# Side-chain changes in a minibinder against a Tissierellia transcriptional repressor

The target was a transcriptional repressor from Tissierellia bacterium.

Target sequence: MLQEIVAQLENSGIKPSVQRIKIFEYFLQNKNHPSAESIYLELKREVPTLSKATVYNTLGLFLEKGLVQIVASDQYHARYDLVEMKHGHFICLSCKEVYDFPYQYTEKYSGLDEFEIQSEEITIKGICKSCLDNMNNI

Starting binder sequence: SSEAGALAELKEEIAVPLYKMLFFIWAMASKAGLMTGDIRKRLTEFRKAIGDIQGMSMEDIKKLQKDLKEFEKEVKEMIKAKQ

A model of the two together, with the target as the first chain:
């Protein structure tokens, strides 16, 4: 858990700190779309020197780097969740190579509004950049 | 000193509503499909400025508040232009 959190922060260009690790860990353990106030009140128990400004600054950094997103739930208070990174497969129909690419989970699909989605897989087929470049060199 | 401590506490209290305003702008821009490179850069610059609030004079903080209000206005105008 700790090593994975440190790796995810570092891969996003974020230097790990106690406060940053604790806030990220909070999102991993609490899938209830917390507010900044909720995060502050819960984590102040563990980190008594934690300030509200630090929580907001950290959320801003996580927003900037794409680790969290705002879920607007009322007029005056933002709520947040983790941006879950999944990967899809691009299959080149010319060279048959398979490329992994990241994508964000889609909350809603038309026609599935009352369904519970438990998993999804995305495969895109087409012509990769390498093959397109070769075609243009003719 | 206790005077320096009181000023630091005041700046911490001011930072919270500034962040709330910034994140409101962020949410509007995202929902409206306005997250261009320029908008992202300005959002980042405001976040960093608020993060440095302890090093700002009260005059600088007032300017930051004004600039954030103008930024909010600009984003609202951009949203209206898309409708």
């Amino acid at each position: 858990m700790l090593q994975e959190i440190v790796a995810q922060l570092e891969n996003s260009g974020i230097k790990p700190s106690v406060q940053r690790i604790k806030i990220f860990e909070y999102f991993l353990q609490n899938k209830n779309h917390p507010s900044a106030e909720s995060i502050y009140l819960e984590l102040k128990r563990e980190v008594p020197t934690l300030s509200k400004a630090t929580v907001y600054n950290t959320l801003g950094l996580f927003l900037e780097k794409g680790l969290v997103q705002i879920v607007a739930s009322d007029q005056y208070h933002a709520r947040y969740d983790l941006v879950e990174m999944k990967h899809g497969h691009f299959i080149c129909l010319s060279c048959k190579e398979v490329y992994d690419f990241p994508y964000q989970y889609t909350e809603k699909y038309s026609g599935l509004d009352e369904f519970e989605i438990q998993s999804e897989e995305i495969t895109i087929k087409g012509i990769c950049k390498s093959c397109l470049d070769n075609m243009n060199n003719i | 000193s206790s005077e320096a401590g009181a000023l630091a506490e005041l700046k911490e209290e001011i930072a919270v509503p500034l962040y709330k305003m910034l994140f409101f702008i962020w949410a509007m821009a995202s929902k409206a499909g306005l997250m261009t490179g320029d908008i992202r850069k300005r959002l980042t610059e405001f976040r960093k400025a608020i993060g440095d609030i302890q090093g700002m004079s009260m005059e600088d903080i007032k300017k930051l508040q004004k600039d954030l209000k103008e930024f909010e206005k600009e984003v609202k105008e951009m949203i209206k232009a898309k409708q």

All structures and binding effects here were computed, and confirming them would take experiments.

## Candidate 1: Y19L

Against the parent sequence, Y19L lost heavily on predicted affinity. In the binder's first helix, Y19 had packed on target A53, Y56 and N57 and hydrogen-bonded to N57. Leucine still touched Y56 and N57, but it missed A53 and had no polar group for the bond.

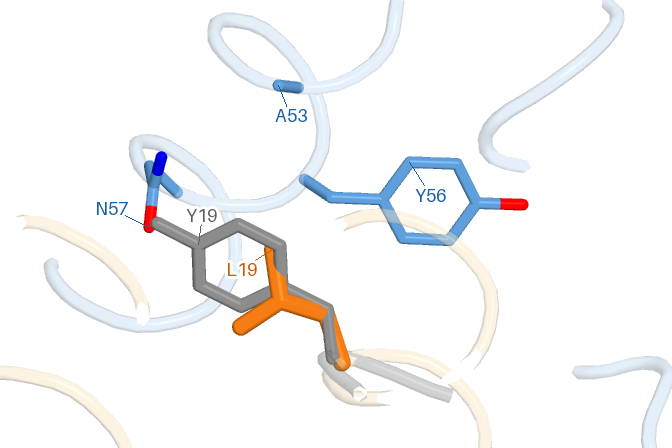
Y19L beside target A53, Y56 and N57, with the old side chain in gray, the new one in orange and target residues in blue. In every panel, a dashed line is a polar contact in that particular model; a bond that most other predictions lack is treated as absent in the text.

## Candidate 2: Y19V

Relative to the parent sequence, Y19V made a much poorer predicted binder. The model could not place it reliably on the target. Short, branched valine probably could not fill the space the tyrosine ring had occupied.

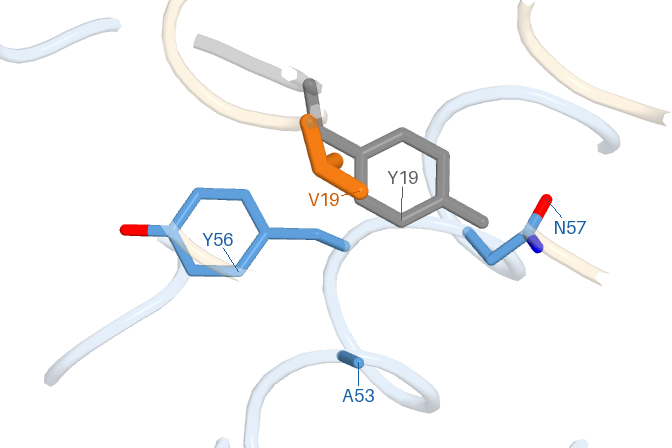
Y19V with target A53, Y56 and N57.

## Candidate 3: V16Y+F23W

Predicted binding after V16Y+F23W deteriorated sharply. In the first helix, V16 had packed on target K52 and Y56, and F23 on Y56, L59, G60 and L63. No dependable binding geometry emerged. Both replacements were bulkier, so crowding was plausible at either site.

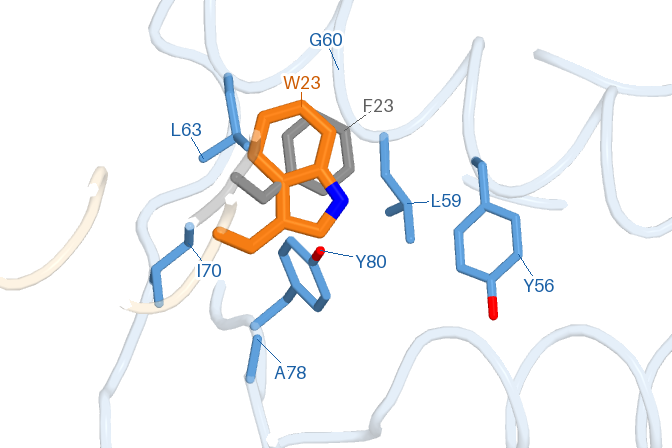
F23W among target Y56, L59, G60, L63 and Y80.

## Candidate 4: A15V+W26Y

The model indicated that A15V+W26Y left interface strength about unchanged. Valine firmed up alanine's marginal contact with target A53. Further along the first helix, tyrosine gave up tryptophan's contact with target E64, but kept L63 and hydrogen-bonded to its backbone. The parent sequence was retained.

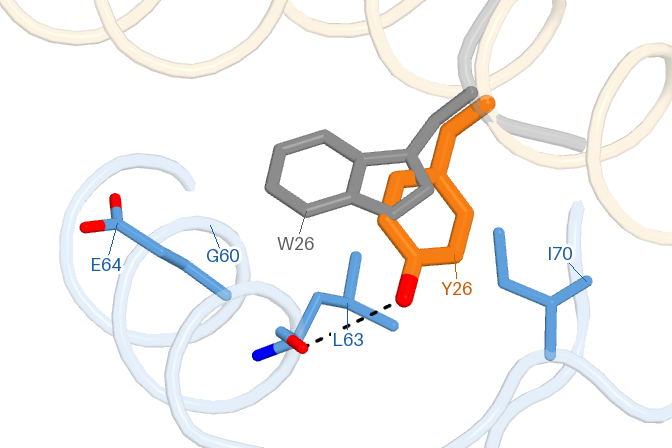
W26Y near target L63 and E64.

## Candidate 5: E12R+Y19H

The E12R+Y19H variant was predicted to bind far less tightly than the parent sequence. Binder E12 had grazed target S51 and A53, whereas arginine packed on A53. Histidine lost A53 but preserved Y56 packing and the N57 hydrogen bond. Keeping that bond was therefore not enough in this pair.

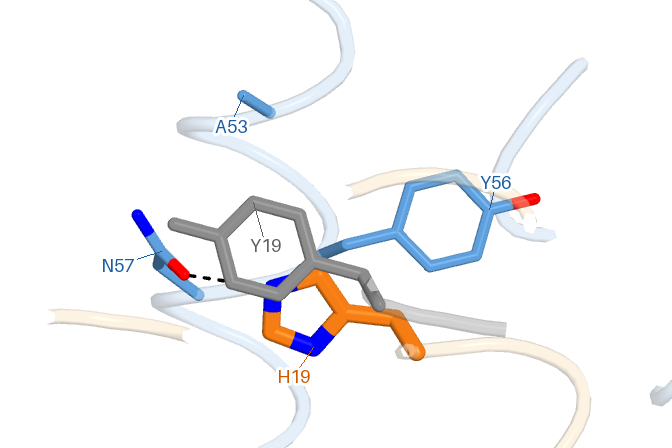
Y19H beside target A53, Y56 and N57.

## Candidate 6: Y19S

After Y19S, the binder showed a loss in computed affinity. Serine touched only target Y56, its hydroxyl apparently too close to the backbone to reach N57. The contacts did not explain why it cost less than leucine or valine.

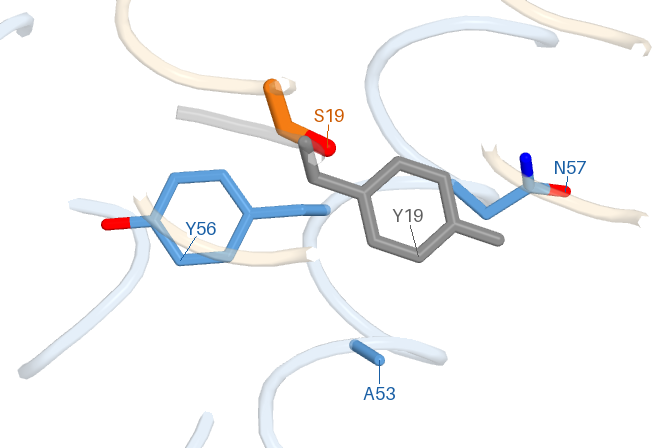
Y19S with target A53, Y56 and N57.

## Candidate 7: Y19R

Against the parent sequence, Y19R lost by a wide margin on predicted affinity, and its placement was uncertain. Arginine offered length and hydrogen-bond donors, but a flexible, charged chain was probably a poor substitute for a ring against target Y56 and N57.

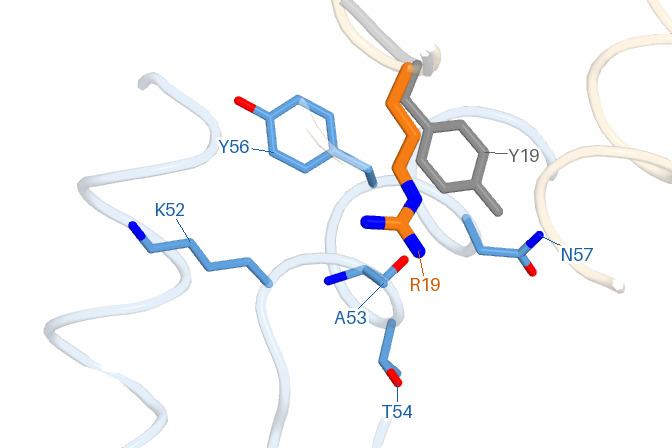
Y19R laid onto the parent's pose, near target K52, A53, Y56 and N57.

## Candidate 8: E13D+Y19Q

E13D+Y19Q yielded a far poorer binder in the prediction, with no trustworthy arrangement on the target. Binder E13 had made no persistent contact. Losing Y19 was the likelier cause, although aspartate could also have destabilized the first helix.

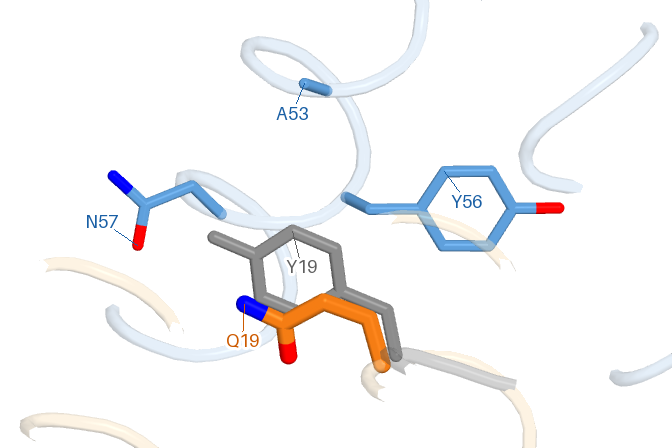
Y19Q beside target A53, Y56 and N57.

## Candidate 9: A27P+T44A

Modelled binding deteriorated after A27P+T44A. Binder position 27 still packed on target I70, and position 44, in the second helix, still met target E64, so the contacts did not account for the loss. Proline may have strained the first helix, but neither change was tested alone.

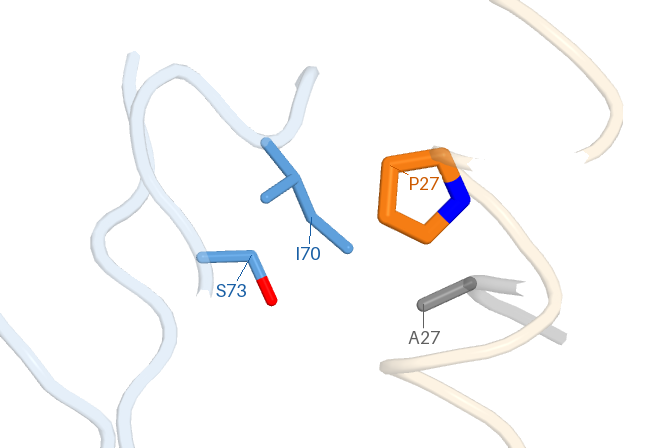
A27P near target I70 and S73.

## Candidate 10: K20N+F23L

According to the model, K20N+F23L weakened the interface. Asparagine kept lysine's packing on target Y56 and added a hydrogen bond to it. Leucine also kept Y56, but lost L59, G60 and L63. New hydrogen bonds from binder T44 to target E64 and binder R47 to target N57 apparently did not compensate.

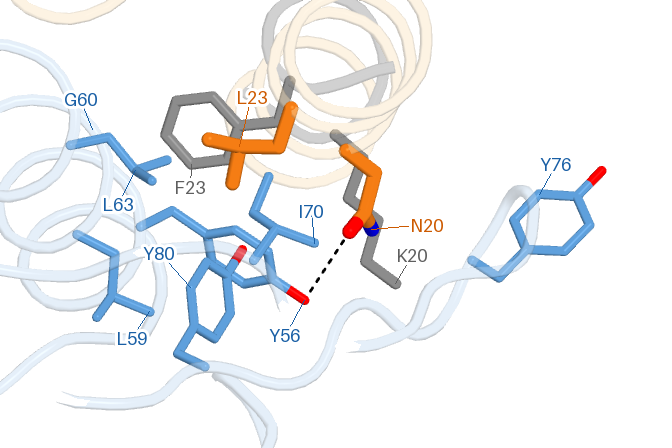
K20N+F23L among target Y56, L59, G60 and L63.

## Candidate 11: Y19H+K20L

The Y19H+K20L complex was computed to be much less tight than that of the parent sequence. Histidine packed on target Y56 and N57, this time lacking both the A53 contact and the hydrogen bond. Leucine preserved lysine's contact with Y56, pointing suspicion toward position 19.

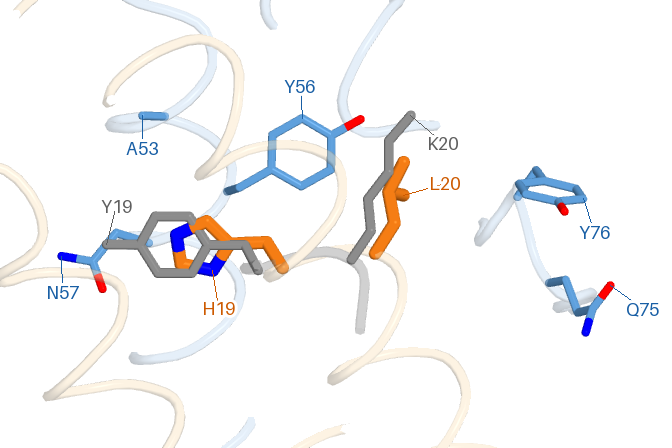
Y19H+K20L with target A53, Y56, N57 and Y76.

## Candidate 12: V16Y

After V16Y, the binder showed a large loss in predicted affinity. Tyrosine retained valine's contacts with target K52 and Y56 and even hydrogen-bonded to target E37, so the contacts left the loss unexplained. The site may favor a compact residue, and this change could have sufficed for the loss in candidate 3.

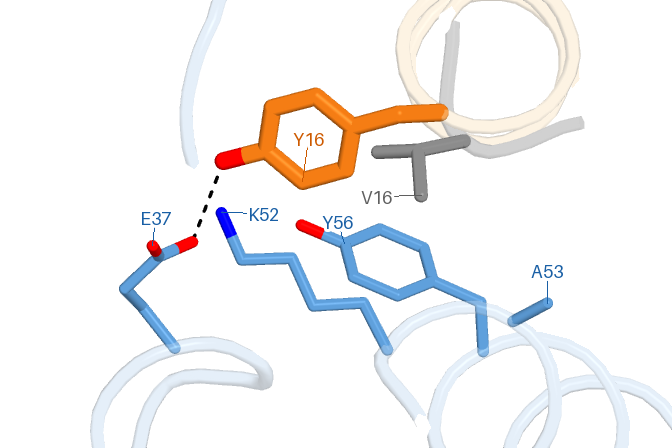
V16Y among target E37, K52 and Y56.

## Candidate 13: A15G+W26L

Against the parent sequence, A15G+W26L tied on predicted affinity and was not kept. Glycine lost the faint contact with target A53, and leucine held L63 but not E64. Binder A27 left target I70, while binder T44 and R47 gained hydrogen bonds. With candidate 4, this suggested that positions 15 and 26 were tolerant.

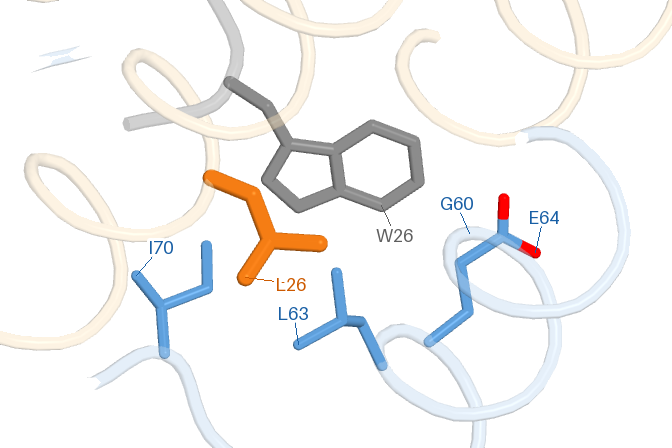
W26L near target L63, E64 and I70.

## Candidate 14: K20L

Relative to the parent sequence, K20L gave an equivalent predicted binder and was not adopted. Leucine packed on target Y56, as lysine had, and also reached Y76. The positive charge thus seemed dispensable, which further implicated Y19H in candidate 11.

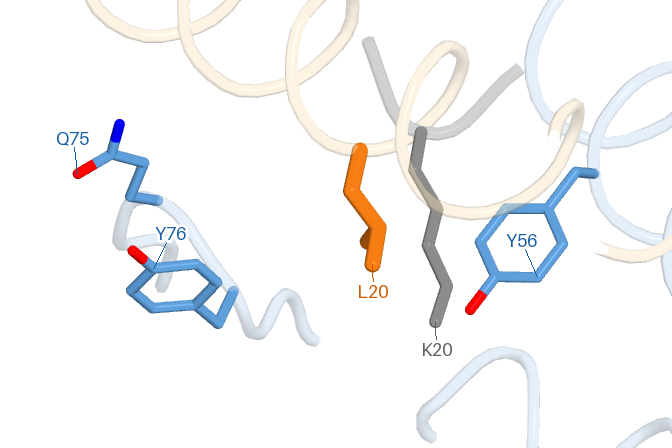
K20L with target Y56, Q75 and Y76.

## Candidate 15: M21I+K80R

Predicted binding improved after M21I+K80R, and this became the parent sequence. M21, in the first helix, had lacked a stable contact, whereas isoleucine packed on Y76 in a target loop. From the binder's third helix, K69 now hydrogen-bonded to Y76 and E72 packed on it. Binder position 80 had no lasting contact before or after. Hydrophobic cover for the Y76 ring was a plausible explanation, although M21I was not tested alone.

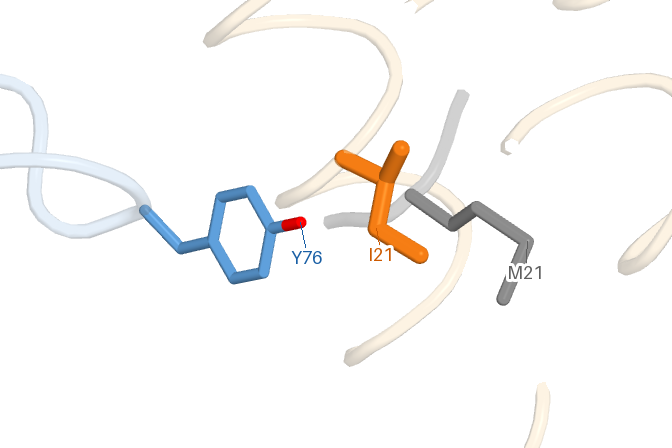
M21I beside target Y76.

## Candidate 16: Y19D+K31W

The model indicated that Y19D+K31W greatly weakened the interface, and it found no reliable placement. Binder K31 had made no steady contact, while Y19 had still held target Y56 and N57. A short, charged aspartate probably suited that surface poorly, though tryptophan may have contributed.

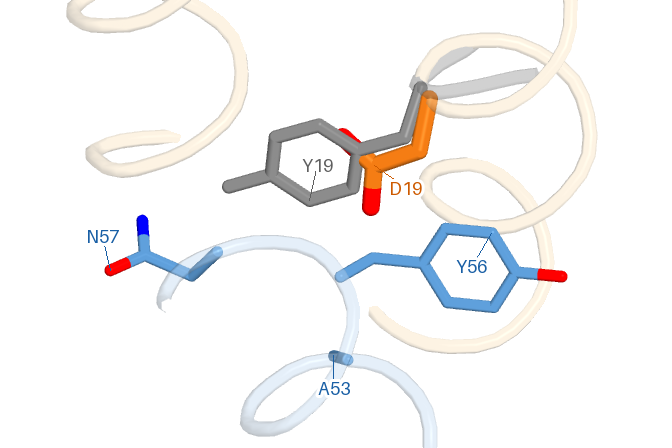
Y19D laid onto the parent's pose, near target A53, Y56 and N57.

## Candidate 17: K31I+E72R

The K31I+E72R variant was expected to bind far less tightly than the parent sequence. Position 31 remained away from the target. Binder E72 had packed on and hydrogen-bonded to target Y76, but arginine did neither, and binder K20, I21 and F24 also lost Y76. This suggested that glutamate helped hold the tyrosine in place, though the two changes were not separated.

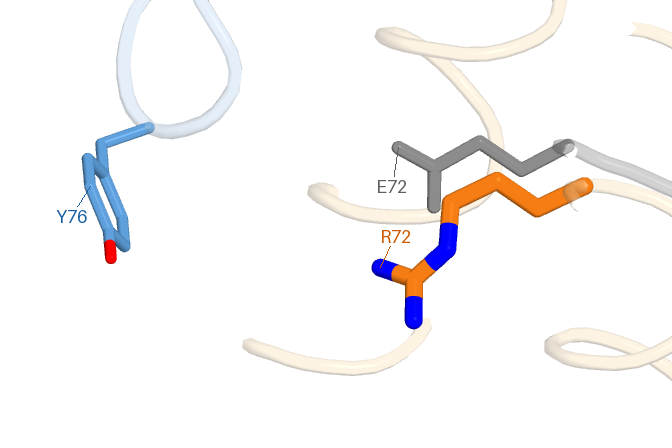
E72R near target Y76.

## Candidate 18: T44K

After T44K, the binder showed parity in predicted affinity with the parent sequence, which was retained. Lysine kept threonine's packing on target E64 and added a salt bridge. The extra pairing may have been worth little because binder R47 already engaged that charge.

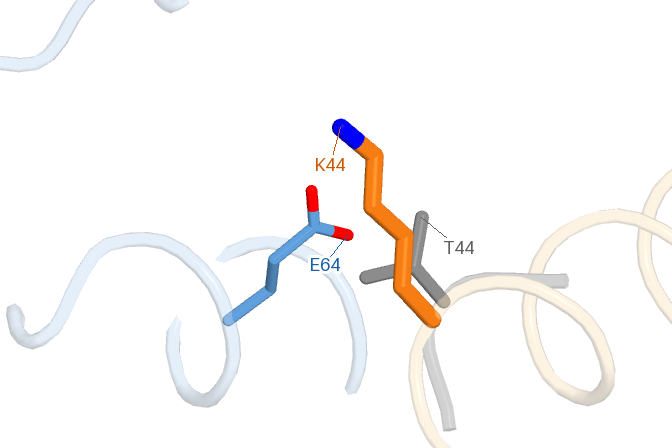
T44K beside target E64.

## Candidate 19: F23H

Against the parent sequence, F23H won on predicted affinity and was kept. Phenylalanine had packed on target Y56, L59, G60, L63 and Y80. Histidine lost G60 but held Y56, L59 and L63, and hydrogen-bonded to Y80. A flat, polar ring probably suited a hydrophobic patch edged by a tyrosine hydroxyl. Binder Y19 also regained target A53, W26 reached target I70, and T44 hydrogen-bonded to target E64.

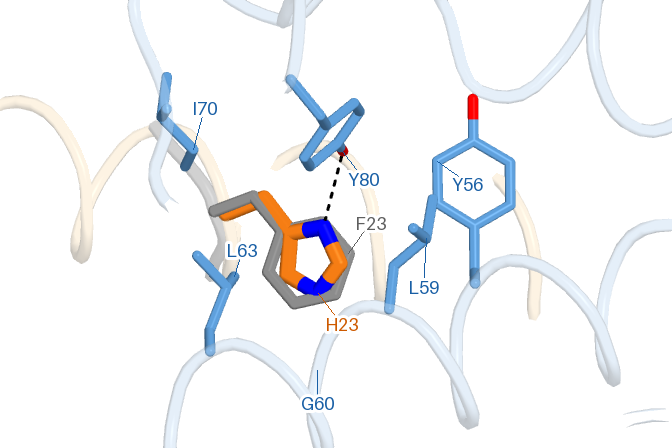
F23H among target Y56, L59, L63 and Y80.

## Final design

The best design carried M21I+F23H+K80R. It was predicted to bind far better than the starting sequence, with a confidently modelled interface.

Final sequence: SSEAGALAELKEEIAVPLYKILHFIWAMASKAGLMTGDIRKRLTEFRKAIGDIQGMSMEDIKKLQKDLKEFEKEVKEMIRAKQ

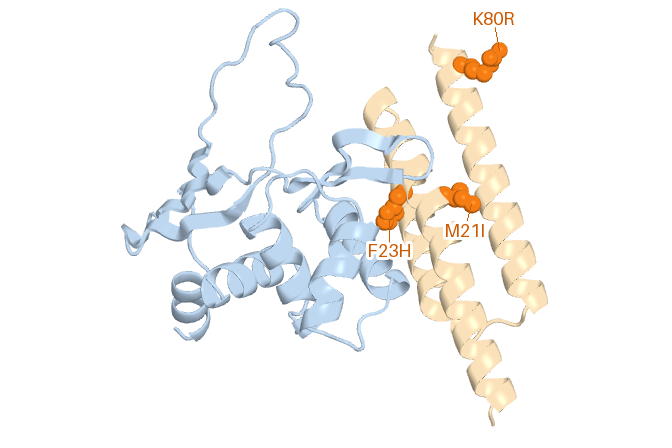
The final complex, with the target in pale blue, the binder in pale orange and the changed side chains as orange spheres.

## What the predictions favored

The binder's first helix carried most of the interface. The predictions favored tyrosine at position 19, packed on target Y56 and hydrogen-bonded to N57, as every candidate that replaced it fared worse. They preferred compact valine to tyrosine at 16. At 23 they favored histidine, which combined packing on target Y56, L59 and L63 with a hydrogen bond to Y80.

Target Y76 offered another anchor, best served by binder I21 and F24 alongside polar K69 and E72. Binder R47, never varied, paired with target E64 and N57. Positions 15, 20, 26 and 44 tolerated some substitutions without a predicted gain.

The predictions argued against replacing Y19 or putting tyrosine at 16. On the weaker evidence of paired changes, they also disfavored leucine at 23, proline at 27 and arginine at 72. An added hydrogen bond or salt bridge did not by itself ensure tighter predicted binding.